# Shaping a minibinder for a MarR-type protein

The target is an HTH marR-type domain-containing protein from Actinomycetes. Its binding site is mostly helical and combines nonpolar patches with charged side chains.

Target sequence: MTVGPLDQSAGYLLKRAATALRTAMDTALRPLDLTVPQYSCLEVLSQRPGLSNAELARAVFVTRQSMNLVLRGLQDRGLVTRPATAPQGRALPSTLTPAGRAQLRAASGLVREVQDRMLAPFSEAGRERLVHDLAACADALTPGE

Starting binder, 63 residues: SEEERKERIRRALEALAEAVFAEKVKKGKISPSLGKAYLRALKELASEGFFENARKLIERVAQ

Here is the predicted structure of the unmutated complex.
């Protein structure tokens, strides 16, 4: 039993596309001295304020340990603020600083350029279908709600 | 004034970025669309007064 020819395998092509996207984003973001996980963290914090570090780690696709390192690096650069632990021991959410918001806006333009190049072969309808189908693939493999 | 000084710095950084990024595009080191995106990124940083970050962006693209 085989997955058939690799150039006809959805799993192989998905991996290839994701790898190419990651490489293009790394290259585009390098002059801002941002890694893809750092950029993703800034973007998620902007769109979904109040997430715990565990929720951030899931949204950025890294371990909780890796997310803590990402946040520390961003904090050291003045891009996020990590408030002190509340008296009950609960960690307070990280937030963007003004420098973090400016860096995110700069980085978002670069990420958009990469995404526009990736999606250039598609019509608007084709892009909507792609988004829908990728979400459906992920949902089909996610353990029960 | 301090505002006039910041505006001079902003304009100088934008002019430098235009020259540096255009040269990289001309040499085929980055695409025209990426060159435009870097210039927009530069303007975001400079307009918010983050001049050191803007200068570093220029330097790193120039490498």
């Amino acid at each position: 039993m085989t997955v058939g020819p690799l150039d006809q395998s959805a799993g192989y092509l998905l991996k290839r596309a994701a790898t190419a996207l990651r490489t293009a984003m790394d290259t585009a973001l390098r002059p801002l001295d941002l890694t893809v996980p750092q950029y993703s963290c800034l973007e998620v914090l902007s769109q979904r304020p109040g997430l715990s570090n565990a929720e951030l780690a899931r949204a950025v696709f890294v371990t909780r340990q890796s997310m803590n390192l990402v946040l520390r690096g961003l904090q050291d650069r003045g891009l996020v603020t990590r408030p002190a632990t509340a008296p009950q021991g609960r960690a307070l959410p990280s937030t963007l600083t003004p420098a973090g918001r400016a860096q995110l806006r700069a980085a978002s333009g670069l990420v958009r350029e990469v995404q526009d190049r990736m999606l250039a072969p598609f019509s608007e309808a084709g892009r909507e279908r792609l988004v829908h189908d990728l979400a459906a693939c992920a949902d089909a493999l996610t353990p029960g709600e | 004034s301090e505002e006039e000084r910041k505006e001079r710095i902003r304009r100088a950084l934008e002019a430098l970025a235009e020259a540096v990024f255009a040269e990289k595009v001309k040499k085929g080191k980055i695409s025209p669309s990426l060159g435009k995106a870097y210039l927009r990124a530069l303007k975001e940083l400079a307009s918010e007064g983050f001049f050191e970050n803007a200068r570093k962006l220029i330097e790193r693209v120039a490498q």

All structures and outcomes here come from comparing computed models, not from measurement. Each mutant is made from the parent sequence, the best design so far, and judged against it. Residues are the binder's unless labelled as the target's.

## Helix 2 and its neighbours

Could L34->F/Y38->W/A41->R boost predicted affinity? L34 touches target E113, A41 meets target A106, and Y38 lies against target P31 and L110 while hydrogen bonding to the target's A28 backbone.

Result: No, it likely reduces binding sharply. No reliable complex emerges, perhaps because three larger side chains crowd the interface.

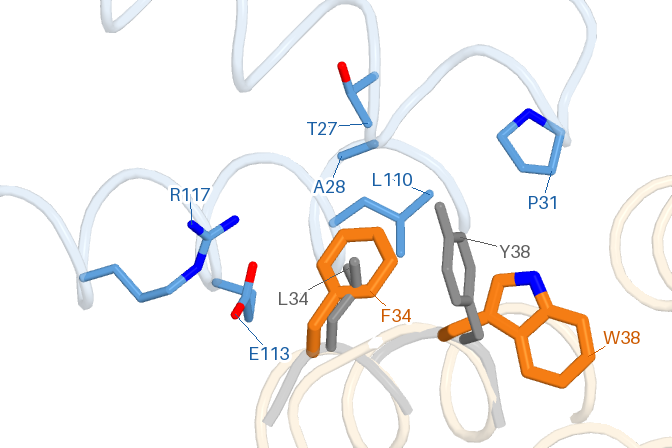
Y38->W and L34->F overlaid on the parent's pose, with old side chains gray, new ones orange, and target residues including P31, L110 and E113 blue. These views use one predicted model apiece and draw its polar contacts as dashes; a bond that most other predictions lack is treated as absent in the text.

What's the binding outcome of Y38->F/E48->R? Y38 supplies that hydrogen bond, while E48 touches target A102 and forms a salt bridge with target R105.

Result: A predicted reduction. F38 keeps the packing but lacks the bonding hydroxyl, and R48 puts positive charge beside target R105. Either could be costly.

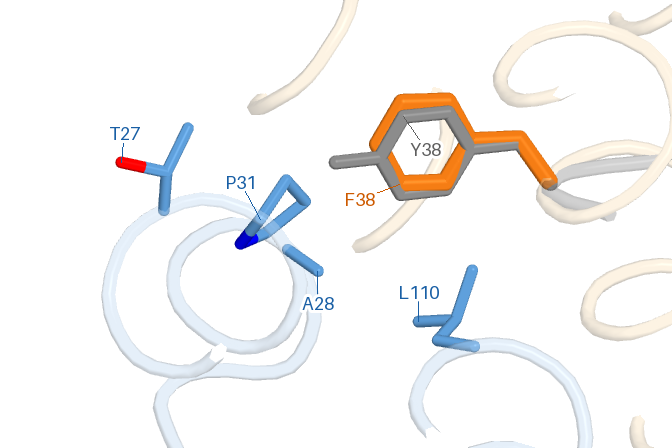
Y38->F beside target A28, P31 and L110.

Is binding enhanced by E14->I/F50->Y/L57->M? E14 has no steady target partner, loop residue F50 touches target P98, A99 and A102, and L57 on helix 3 covers target P31 and L32.

Result: Yes, enhanced in the model, and all three carry forward. M57 keeps leucine's contacts, I14 makes none, and E44 loses its salt bridge to target R105. Y50 adds a hydrogen bond to the target's A99 backbone, a plausible but unproven source of the gain.

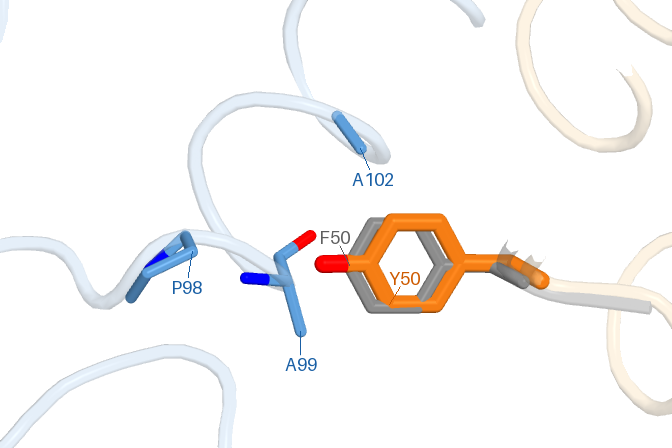
F50->Y beside target P98, A99 and A102.

## Around target R105

Could A19->K/E44->I raise predicted affinity? A19 on helix 1 has no steady target contact, and E44 on helix 2 only grazes target R105.

Result: Yes, it likely boosts binding, and both join the parent sequence. K19 finds no partner, while I44 rests against target R105, possibly suiting the hydrocarbon stretch of the arginine.

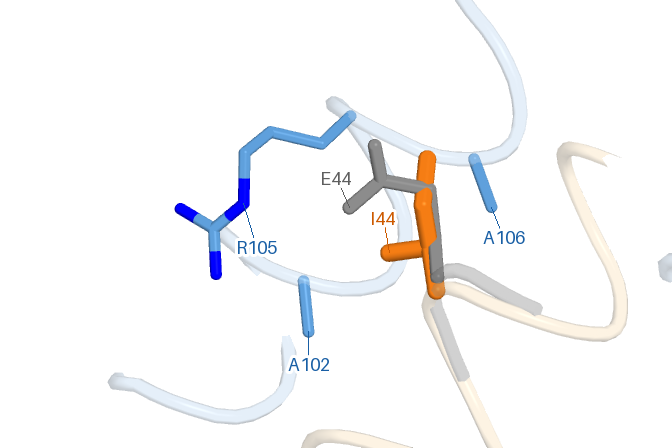
E44->I beside target A102, R105 and A106.

What does E48->R/K56->E do to binding? E48 pairs with target R105, while K56 on helix 3 brushes target P31.

Result: A predicted reduction. E56 remains marginal, and R48 touches target A102 and R105. Trading a salt bridge for repulsion probably outweighs that packing.

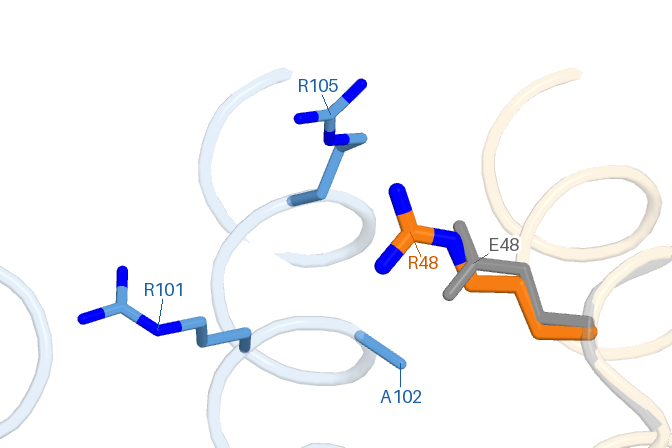
E48->R beside target R101, A102 and R105.

Is binding enhanced by E48->Y/V61->L? E48 provides the same salt bridge, and V61 on helix 3 touches target P31.

Result: No, predicted binding is diminished. Y48 meets target A102 and hydrogen bonds to target R105, while L61 keeps valine's contact. A neutral hydrogen bond may be a poor substitute for a charge pair, though the larger leucine could contribute.

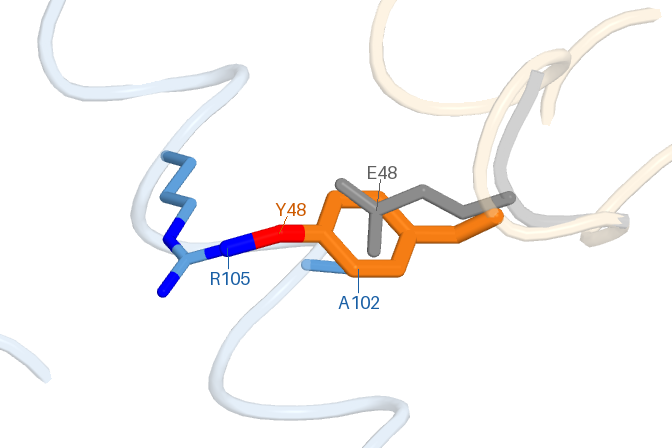
E48->Y beside target A102 and R105.

## Helix 3 and target P31 to D33

Could R10->K/M57->L strengthen predicted binding? R10 on helix 1 has no steady target partner, and M57 covers target P31 and L32.

Result: No, binding likely stays level, and the parent sequence stands. K10 makes no contact and L57 covers the same pair, suggesting either hydrophobic side chain serves.

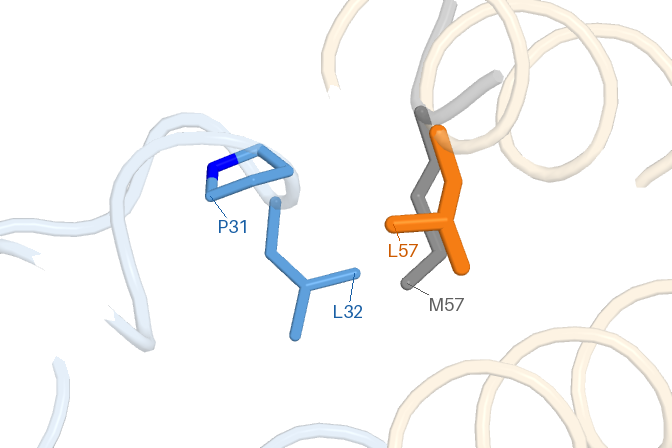
M57->L beside target P31 and L32.

What's the binding outcome of I44->E/R60->N? I44 leans on target R105. R60 hydrogen bonds to the target's P31 backbone and forms a salt bridge with target D33.

Result: A modelled reduction. N60 keeps the backbone bond and replaces the salt bridge with a hydrogen bond, while E44 hardly reaches the target. Lost packing at position 44 may matter, but the effects are not separated.

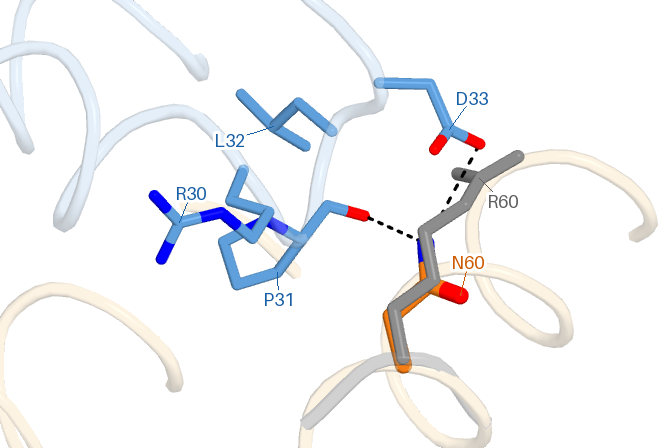
R60->N beside target P31 and D33.

Is binding enhanced by M57->L/A62->G? M57 sits on target P31 and L32, while A62, further along helix 3, has no steady target contact.

Result: No, essentially unaltered in the prediction, and neither is kept. L57 again preserves the packing, and G62 adds no contact. R60 loses its salt bridge in both leucine mutants, suggesting that pairing is dispensable.

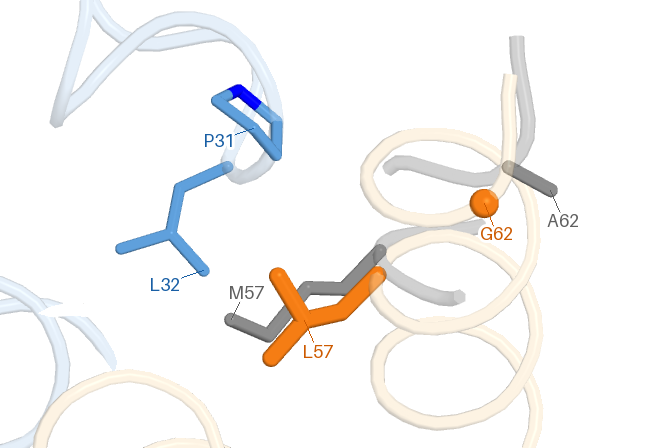
M57->L and A62->G with target P31 and L32.

## The position 50 loop and nearby helices

Could Y50->L/R60->K boost predicted affinity? Y50 and R60 hydrogen bond to the target backbone at A99 and P31, respectively.

Result: No, binding likely stays level, so the parent sequence remains. L50 touches target A99, and K60 touches target P31 and pairs with target D33. Both backbone bonds vanish, and the contacts do not explain why this is tolerated.

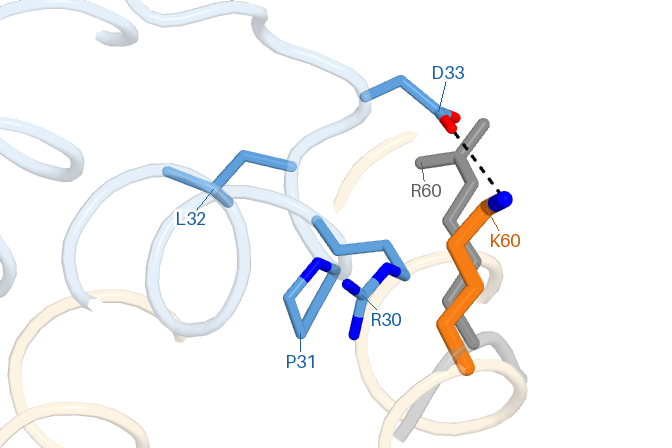
R60->K beside target P31 and D33.

How does binding respond to I44->K/E48->K/Y50->M? I44 and E48 engage target R105, and Y50 covers target A99 and A102.

Result: A predicted reduction. K44 hydrogen bonds to the target's R105 backbone, and M50 retains the loop's packing without its hydrogen bond. K48 replaces the salt bridge with like charges, the likeliest liability.

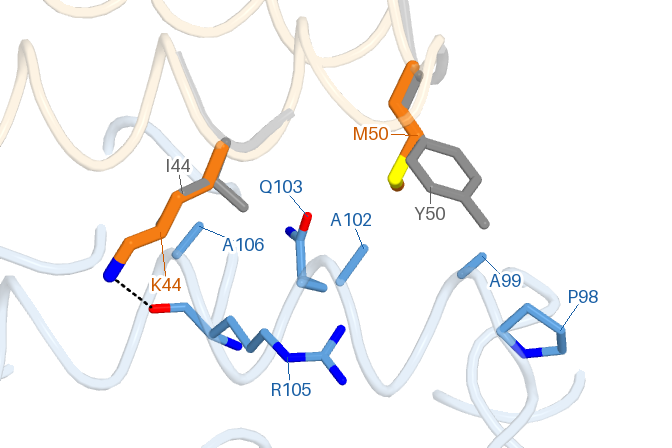
Y50->M and I44->K with target A99, A102 and R105.

Is binding enhanced by L45->T/Y50->V? L45 on helix 2 contacts target A106, near where Y50 meets target A99 and A102.

Result: No, diminished in the model. T45 only skims target A106, and V50 loses steady contact. These shorter side chains probably cannot reach far enough to pack well.

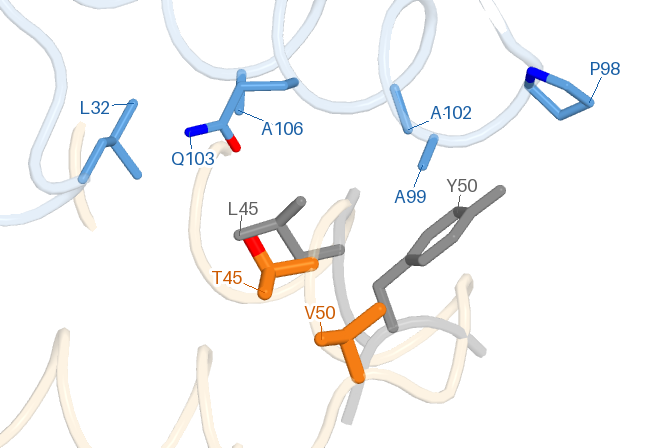
Y50->V and L45->T with target A99, A102 and A106.

Could S33->E/E48->Q/Y50->Q raise predicted affinity? S33 on helix 2 hydrogen bonds to target E113, E48 pairs with target R105, and Y50 bonds to target A99.

Result: No, it likely reduces binding. Q50 hydrogen bonds to target A99 and Q103, but Q48 merely touches target A102, and E33 scarcely meets the like-charged target E113. The lost salt bridge and serine bond may outweigh the gains.

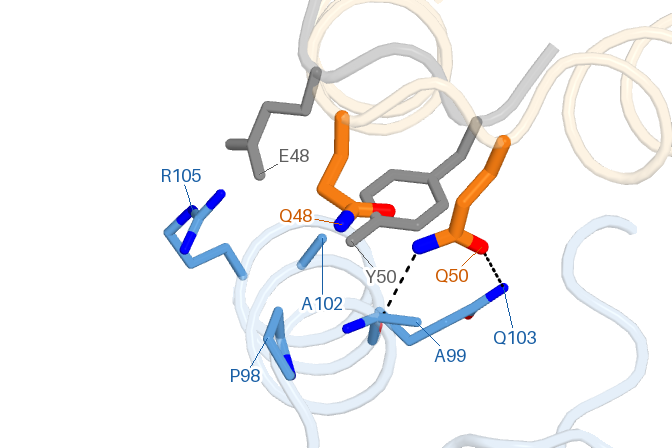
Y50->Q and E48->Q with target A99, Q103 and R105.

## Along the target helix from A106 to R117

What's the binding outcome of A37->R/M57->R? A37 on helix 2 lies against target E113, and M57 covers target P31 and L32.

Result: A large predicted reduction, with no dependable binding arrangement. Arginine may be too bulky at position 37, too polar at position 57, or both.

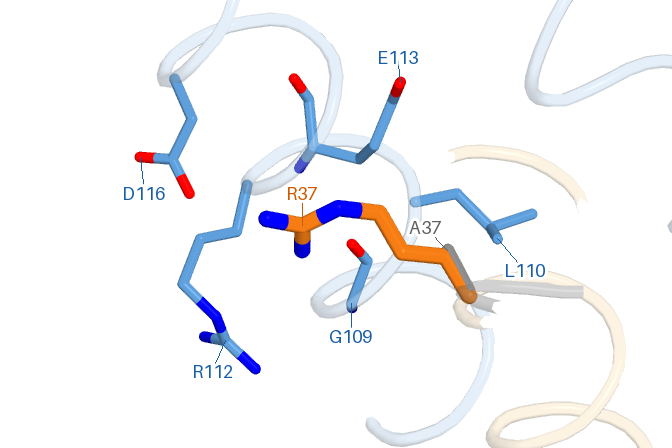
A37->R overlaid on the parent's pose, near target G109, L110 and E113.

Is binding enhanced by A41->K/Y50->N? A41 on helix 2 nestles against target A106 and L110, while Y50 contacts target A99 and A102.

Result: No, predicted binding is greatly diminished, and the binder's placement becomes uncertain. A long, charged lysine probably fits poorly in alanine's nonpolar niche, although N50 may share responsibility.

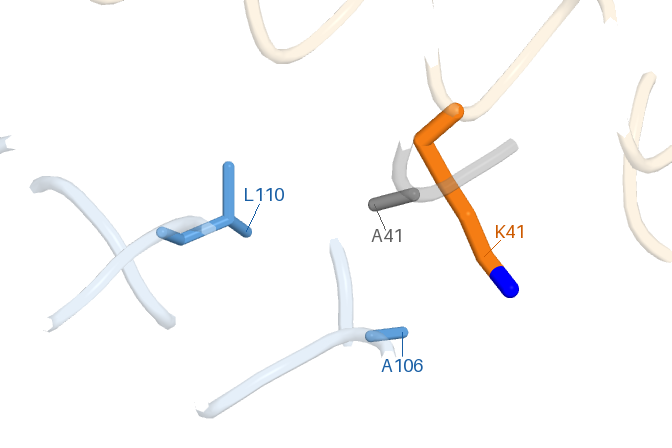
A41->K with target A106 and L110.

Could S31->Y/N53->A boost predicted affinity? Loop residue S31 grazes target E113, and N53 on helix 3 grazes target Q103.

Result: Yes, it likely boosts binding, and both are kept. A53 remains marginal, while Y31 lies against target R117. Aromatic rings pack well with arginine, so this added contact may explain the gain, though neither mutation is tested alone.

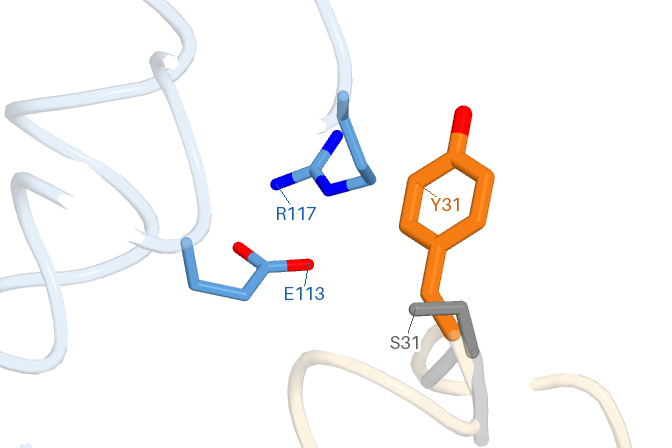
S31->Y beside target E113 and R117.

## The whole interface

The best design carries E14->I/A19->K/S31->Y/E44->I/F50->Y/N53->A/L57->M. Its interface is confidently modelled, and its predicted binding is far better than the starting binder's.

Final sequence: SEEERKERIRRALIALAEKVFAEKVKKGKIYPSLGKAYLRALKILASEGYFEAARKMIERVAQ

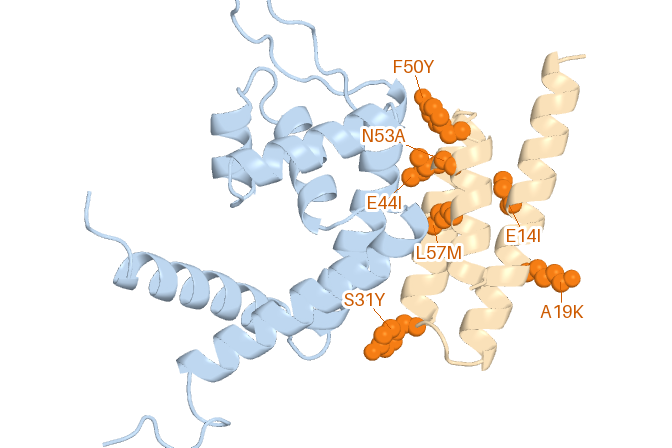
The final complex, with the target pale blue, the binder pale orange, and side chains that differ from the start as orange spheres.

## What this target wants

The predictions favor a closely fitting helix 2, with small alanines at positions 37 and 41, Y38 spanning target A28, P31 and L110, and L45 reaching target A106. S33 and L34 supply hydrogen bonds to target E113. Target R105 appears best served by hydrophobic packing from position 44 and a negative charge at position 48.

Around this core, the models favor tyrosine at position 31 against target R117, and methionine or leucine at position 57, with R60 and V61 also meeting target P31. Position 50 seems to need enough reach to touch target A99: tyrosine serves, as does leucine when accompanied by K60.

Although inferred from combined mutations, the changes the predictions disfavor are bulky charged residues at positions 37, 41 or 57, neutral or positive residues at position 48, and shortened side chains at positions 45 and 50.